Designing a minibinder against a Bacteroidota plasmid stabilization protein

The target was a plasmid stabilization protein from Bacteroidota, possibly a single domain of it, and the binder was a helical protein of 76 residues.

Target sequence: MGYKLITTPETEKDIDQAVKWYVNTHKQTAKRFIAELRDVQKYIYKNPKKIAVKYNNIHVAFLKKFPYGIHYTFNDNMITIVALFHTSENPQKWNKR

Starting binder: MSLSEDDLLAIALSRMFYLWQVELNAESGVDVSDEAKRARRSFERSVKELAKASGRPPAEVKREIRKLMRKLRKLL

A model of the two together, with the target as the first chain:
Amino acid sequence: MGYKLITTPETEKDIDQAVKWYVNTHKQTAKRFIAELRDVQKYIYKNPKKIAVKYNNIHVAFLKKFPYGIHYTFNDNMITIVALFHTSENPQKWNKR
Amino acid sequence: MSLSEDDLLAIALSRMFYLWQVELNAESGVDVSDEAKRARRSFERSVKELAKASGRPPAEVKREIRKLMRKLRKLL
Repeated sequence: MGYKLITTPETEKDIDQAVKWYVNTHKQTAKRFIAELRDVQKYIYKNPKKIAVKYNNIHVAFLKKFPYGIHYTFNDNMITIVALFHTSENPQKWNKR
Repeated sequence: MSLSEDDLLAIALSRMFYLWQVELNAESGVDVSDEAKRARRSFERSVKELAKASGRPPAEVKREIRKLMRKLRKLL
């Protein structure tokens, strides 16, 4: 009776880009960023309904110490992570996903 | 143009996200057999490429990344 968690190819690119940025800036910061991604991933998996819909049936879970949000949908016990966006990005970019 | 050592490190770290996805799906009773094989293959490929670029044995690089994964679990 659990959920299924999947991650889109577009999000794979988002994660690669963000982690690359931090590795090239400061490797210990990159490790902390990955740890927060895991923490938020686990929170989403355990509590997909607790975060309110932000736009277009998409929920946004923000990292605590990094300016990023994980965007996901939740339908039919399936959680689909659809983006990892920097919080300063244009909201119109969000709608194109 | 070949990827830098830092680029390859970033890829290896990023692949942890999918190993954790498999773990979560497995905990809920979802059949993860094919997903686990793909995630592990992708992770091990990234470690092999990083080891090649850094001139280190793949086993050494794999141990360092696994040690980091365990440390992150304890912190989280």

The site spanned the target's N-terminal strand and two helices, where hydrophobic I15, V19, I34 and L37 lay among charged residues. All structures and binding effects here, however plausible, were computed and not measured. Each design was built on, and compared with, the best so far, called the incumbent.

With A10S and W20S applied in the binder's first helix, predicted binding was greatly reduced. Residue 10 lost its packing against target V19, while residue 20 kept target R38 but lost I34. Removing a large aromatic surface was a plausible cause, though the edits were not tested separately.

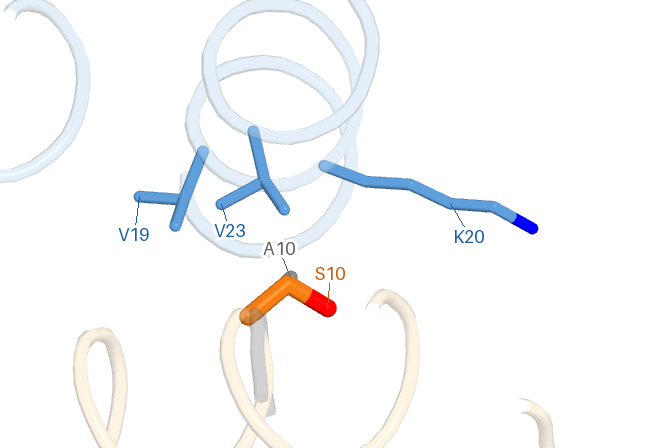
A10S near target V19, K20 and V23, with the old side chain gray, the new one orange and target residues blue. These views use one predicted model apiece and draw its polar contacts as dashes; the text goes by what most predictions agree on, which may be fewer bonds.

For V30Q in a loop and S42I in the second helix, the predicted verdict was stabilizing. Q30, like the valine, only grazed the target's N-terminus. I42 packed against target E12, where serine had made no steady contact, and binder R38 gained a salt bridge to E12. Both edits entered the incumbent.

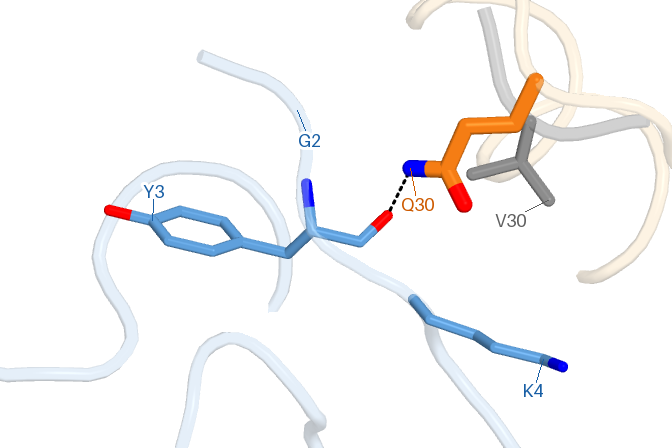
V30Q beside target G2, Y3 and K4.

The design with L24E and E27A, both in the first helix, was predicted to bind far more loosely. L24 had packed against target Q41, K42 and Y45, while E27 had only brushed K46. No reliable pose emerged, but placing a charge at a packing position may have been costly.

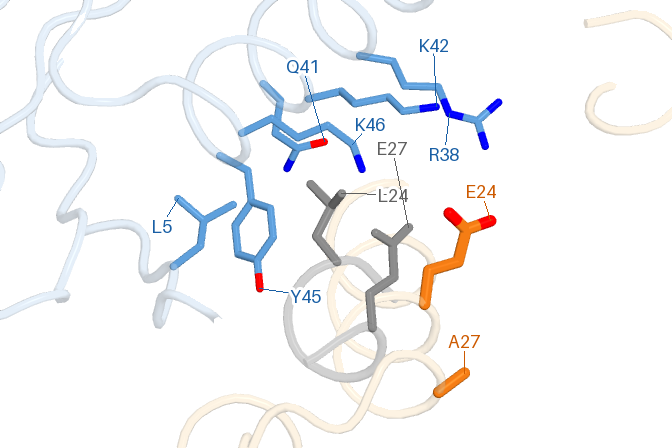
L24E and E27A laid onto the earlier pose, near target Q41, K42, Y45 and K46.

When F17T in the first helix and R38E in the second were introduced, modelled binding was severely impaired. F17 had packed against target I15, L37, Q41 and I81, whereas the small threonine barely reached I15 and I34. Reversing the charge of binder R38 removed its salt bridge to target E12, and the pose shifted.

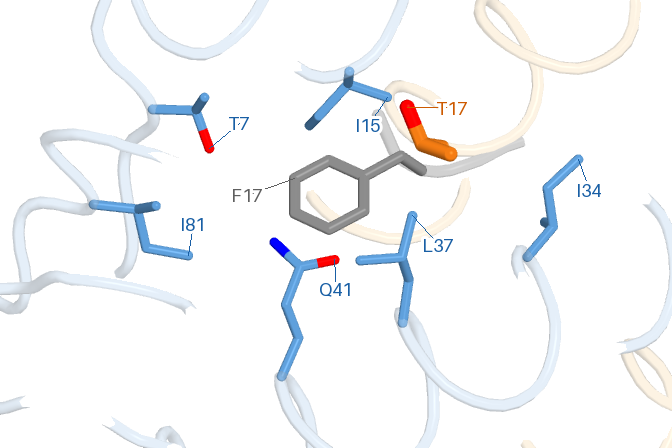
F17T among target I15, I34, L37, Q41 and I81.

E35I and I42E, in the second helix, were predicted to disfavor complex formation. The first removed a salt bridge to target K4. The second lost the packing against target E12 and put an acid near an acid. Neither new side chain found a steady partner.

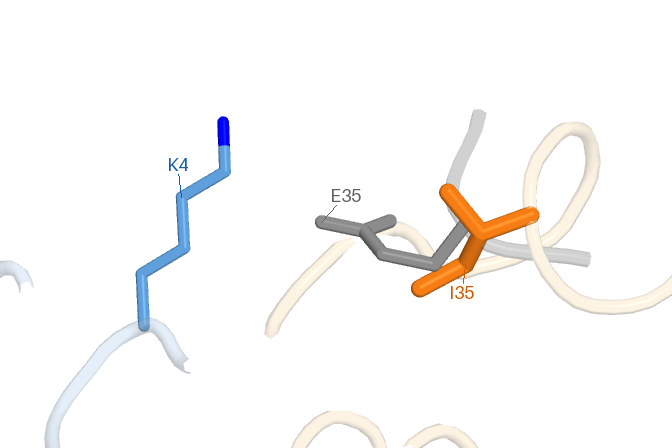
E35I near target K4.

With L13W in the first helix and Q30N in the loop, binding was presumably reduced. Tryptophan kept leucine's packing against target A30, K31 and I34 but exchanged V19 for V23. N30 gained a hydrogen bond to the backbone of target Y3. These contacts did not explain the decline.

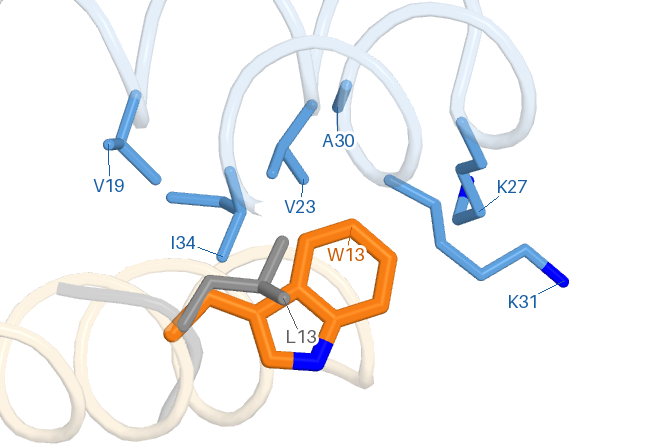
L13W among target V19, V23, A30, K31 and I34.

R15N and F17T, in the first helix, were judged strongly destabilizing for the modelled complex. No dependable pose was found. R15 had no steady target contact in the incumbent, so suspicion fell again on losing the aromatic ring at 17.

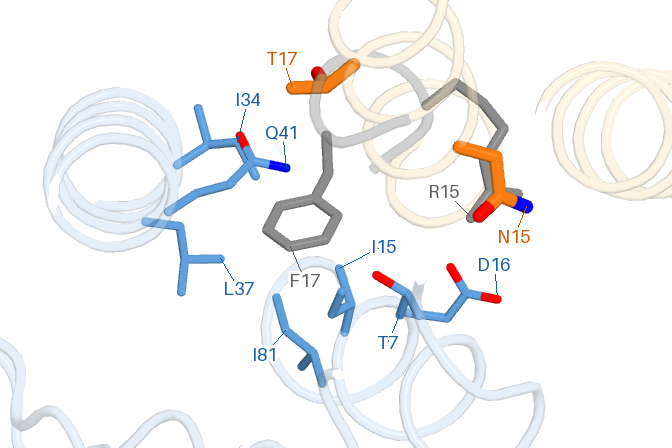
F17T and R15N laid onto the earlier pose, near target I15, D16, L37 and Q41.

Q21Y in the first helix and Q30S in the loop likely made a much looser binder. Q21 had packed against target L5 and I6 and hydrogen-bonded to T7, while Q30 had contributed little contact. Tyrosine may have been too bulky beside the strand, although the pose was too uncertain to tell.

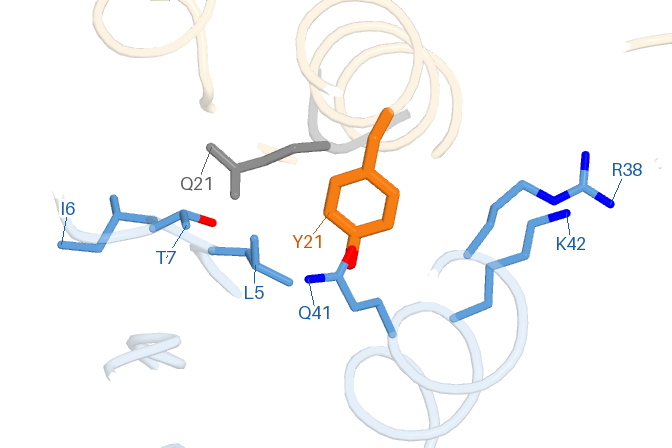
Q21Y beside target L5, I6 and T7.

Introducing L24M in the first helix and I42A in the second sharply impaired predicted binding. Methionine kept leucine's packing partners and added target L5. Alanine lost contact with target E12, and binder R38's salt bridge to E12 also vanished, hinting that bulk at 42 supported this patch.

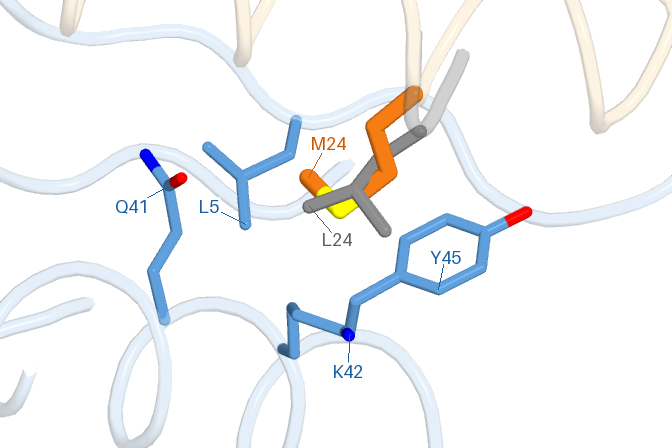
L24M near target L5, Q41, K42 and Y45.

L13E and S14Q, in the first helix, likely disfavored complex formation heavily. L13 had lain against target V19, A30, K31 and I34, and S14 had skimmed I15, D16 and V19. The model could not place this binder confidently, perhaps because glutamate suited such a hydrophobic surface poorly.

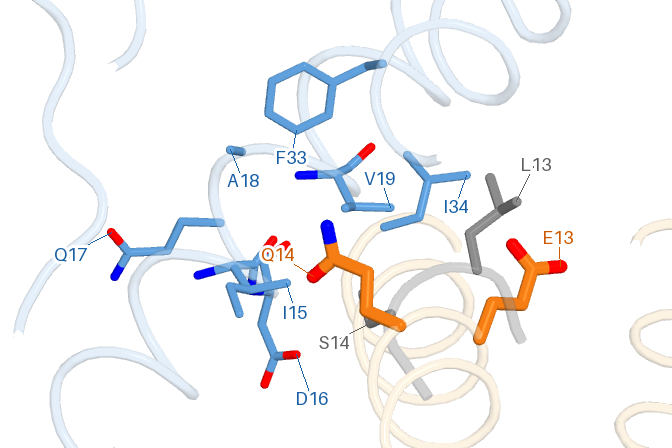
S14Q and L13E laid onto the earlier pose, near target I15, D16, V19 and I34.

With N25A in the first helix and L72Y in the third, expected binding fell steeply. N25 had hydrogen-bonded to the backbone of target L5, which an alanine side chain cannot do, and L72 had packed against target K31. No trustworthy pose remained to show which change mattered.

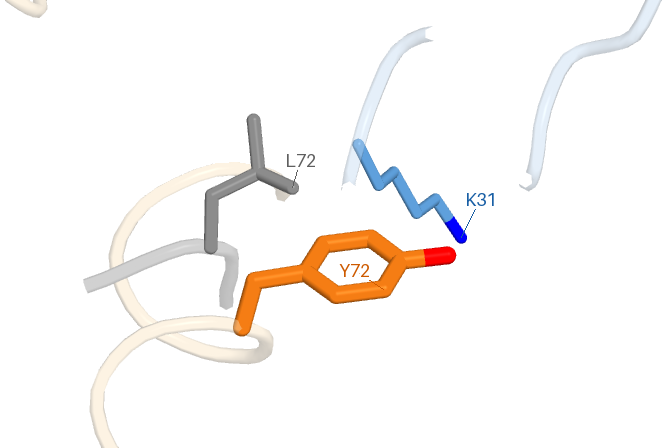
L72Y laid onto the earlier pose, near target K31.

For A10N and F17Y in the first helix, the predicted verdict was roughly neutral. Residue 10 kept target K20 but lost V23. Tyrosine retained the packing against target I15, L37 and Q41 and exchanged I81 for I34, suggesting that another aromatic ring could serve here. The incumbent stayed.

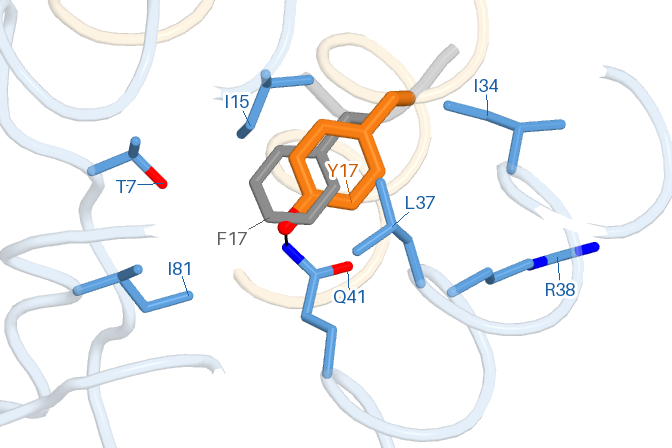
F17Y among target I15, I34, L37 and Q41.

The design with D6N and Y18R, in the first helix, was likely far looser than the incumbent. Asparagine replaced a salt bridge to target K27 with hydrogen bonds to N24 and K27. Y18 had packed against target T7 and E12, but arginine scarcely reached E12 despite its complementary charge.

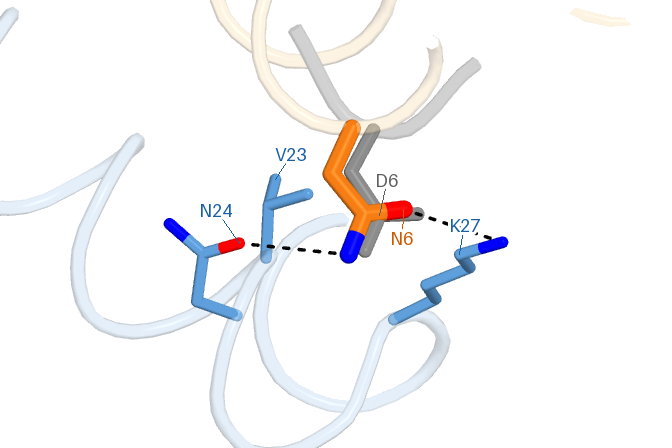
D6N near target V23, N24 and K27.

When A10S and S28G were introduced in the first helix, predicted binding improved. S10 only brushed target K20 and V23, where alanine had packed. Residue 28 went from packing against target G2 to a backbone-to-backbone hydrogen bond with it, perhaps because glycine allowed a closer approach. Binder Y18 also gained hydrogen bonds to target D16 and the E12 backbone. Both edits joined the incumbent, and the tolerance of A10S here pointed toward W20S as the earlier liability.

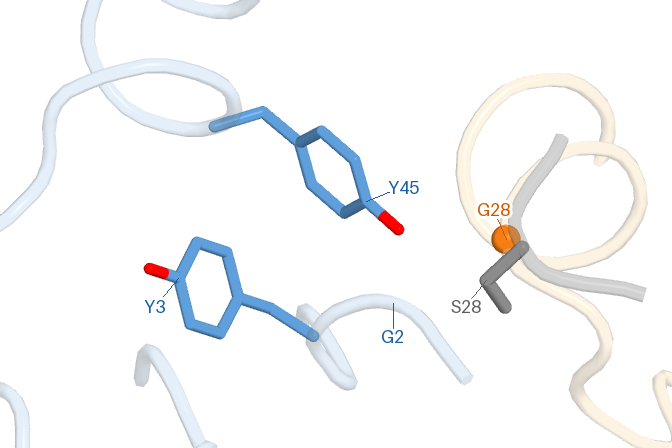
S28G near target G2, Y3 and Y45.

D6N and F17W, in the first helix, likely left complex formation about unchanged. N6 gave up the salt bridge to target K27 and hydrogen-bonded to N24. Tryptophan lost target I34 but reached I70 and I81 and hydrogen-bonded to T7. Gains and losses may have cancelled, and the incumbent stood.

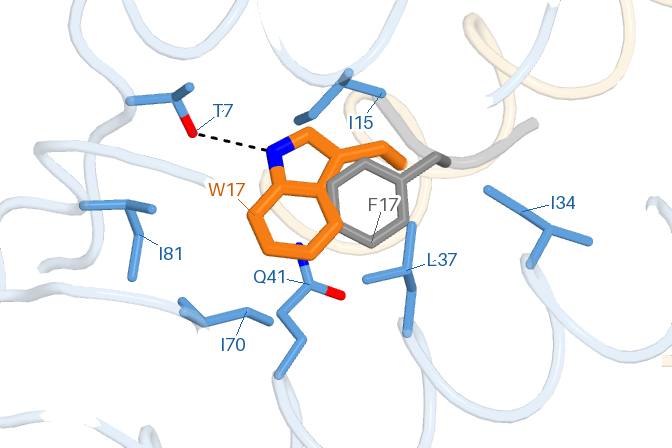
F17W among target T7, I15, L37, Q41, I70 and I81.

With F17Y and G28F applied in the first helix, binding was presumably much reduced. Y17 kept packing against target I15, I34 and L37. F28 lost the backbone bond to target G2 and lay against Y45 and K46 instead. Since F17Y had been tolerated before, bulk at 28 seemed the likelier cause.

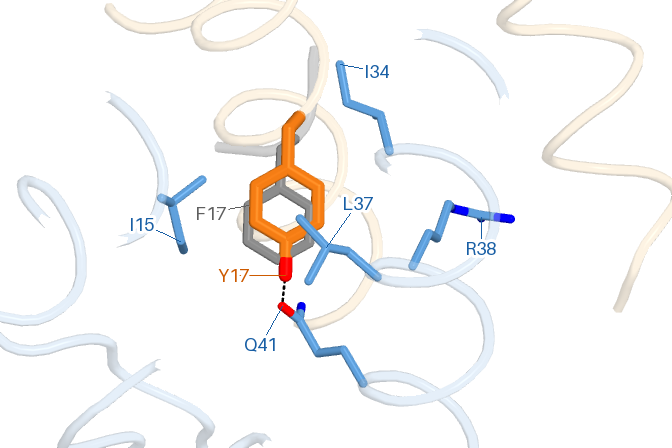
F17Y near target I15, I34, L37, R38 and Q41.

G28P in the first helix and L72F in the third were predicted to be strongly destabilizing. Proline, which lacks a backbone NH and strains helices, lost the bond to target G2. Residue 72 left target K31 and only grazed target R38. Either edit could have been responsible.

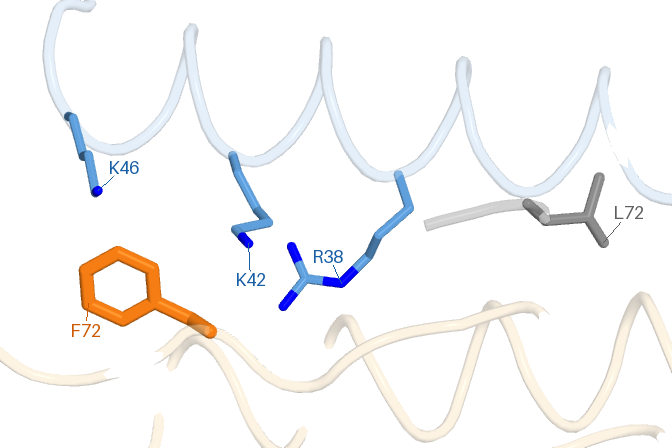
L72F near target R38, K42 and K46, with the old binder laid onto the new pose.

Q30R in the loop and I42N in the second helix likely gave a looser binder. Arginine kept glutamine's contacts with target G2 and K4 and added M1, but brought positive charge near a lysine. N42 lost isoleucine's light touch on target E12. The contacts did not clearly account for the result.

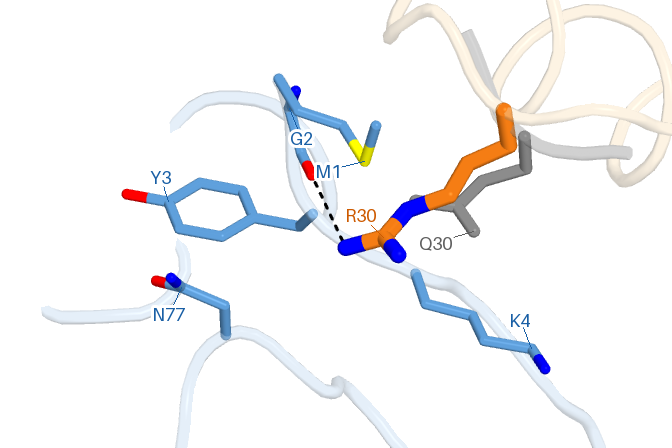
Q30R beside target M1, G2 and K4.

Introducing D6N in the first helix and L72R in the third greatly impaired modelled binding. N6 again traded the salt bridge to target K27 for hydrogen bonds, and R72 lost leucine's packing against target K31. As D6N had appeared in a neutral design, the arginine was more suspect, possibly being repelled by that lysine.

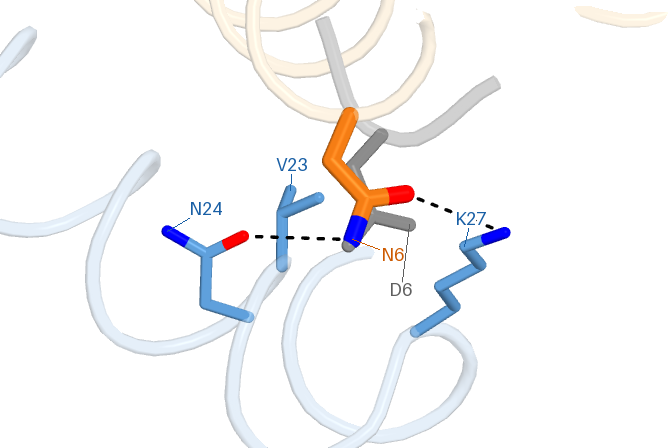
D6N beside target V23, N24 and K27.

The best design overall carried A10S, S28G, V30Q and S42I. It was predicted to bind better than the start, with a confidently modelled interface.

Final binder: MSLSEDDLLSIALSRMFYLWQVELNAEGGQDVSDEAKRARRIFERSVKELAKASGRPPAEVKREIRKLMRKLRKLL

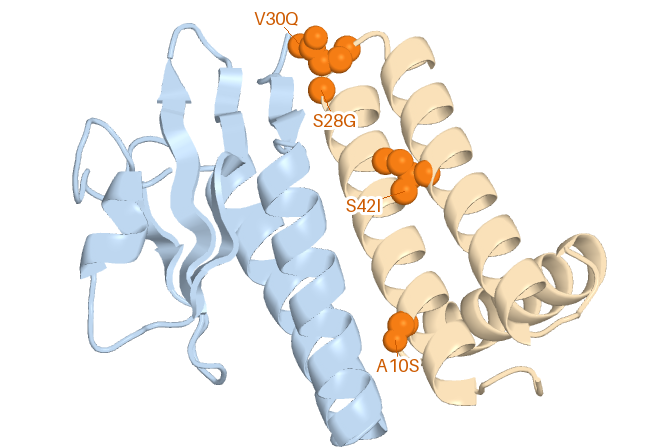
The final complex, with the target pale blue, the binder pale orange and side chains that differ from the start as orange spheres.

Because edits came in pairs, the preferences of single positions remained inferences. The predictions favored an interface carried by the binder's first helix: leucine at 13 against target V19, A30 and I34, an aromatic ring at 17 against I15 and L37, tryptophan at 20 against I34 and R38, and leucine at 24 against Q41 and Y45. Tyrosine at 18 suited target E12 and D16.

Along the target's N-terminal strand, the predictions favored amide side chains at binder positions 21, 25 and 30, with glycine at 28 beside target G2. At the edges they favored binder R38 paired with target E12, isoleucine at 42, and leucine at 72 against target K31. They weighed against small polar residues at 17 or 20, acids at 13, 24, 38 or 42, bulk at 21 or 28, proline at 28, and aromatic or basic replacements at 72.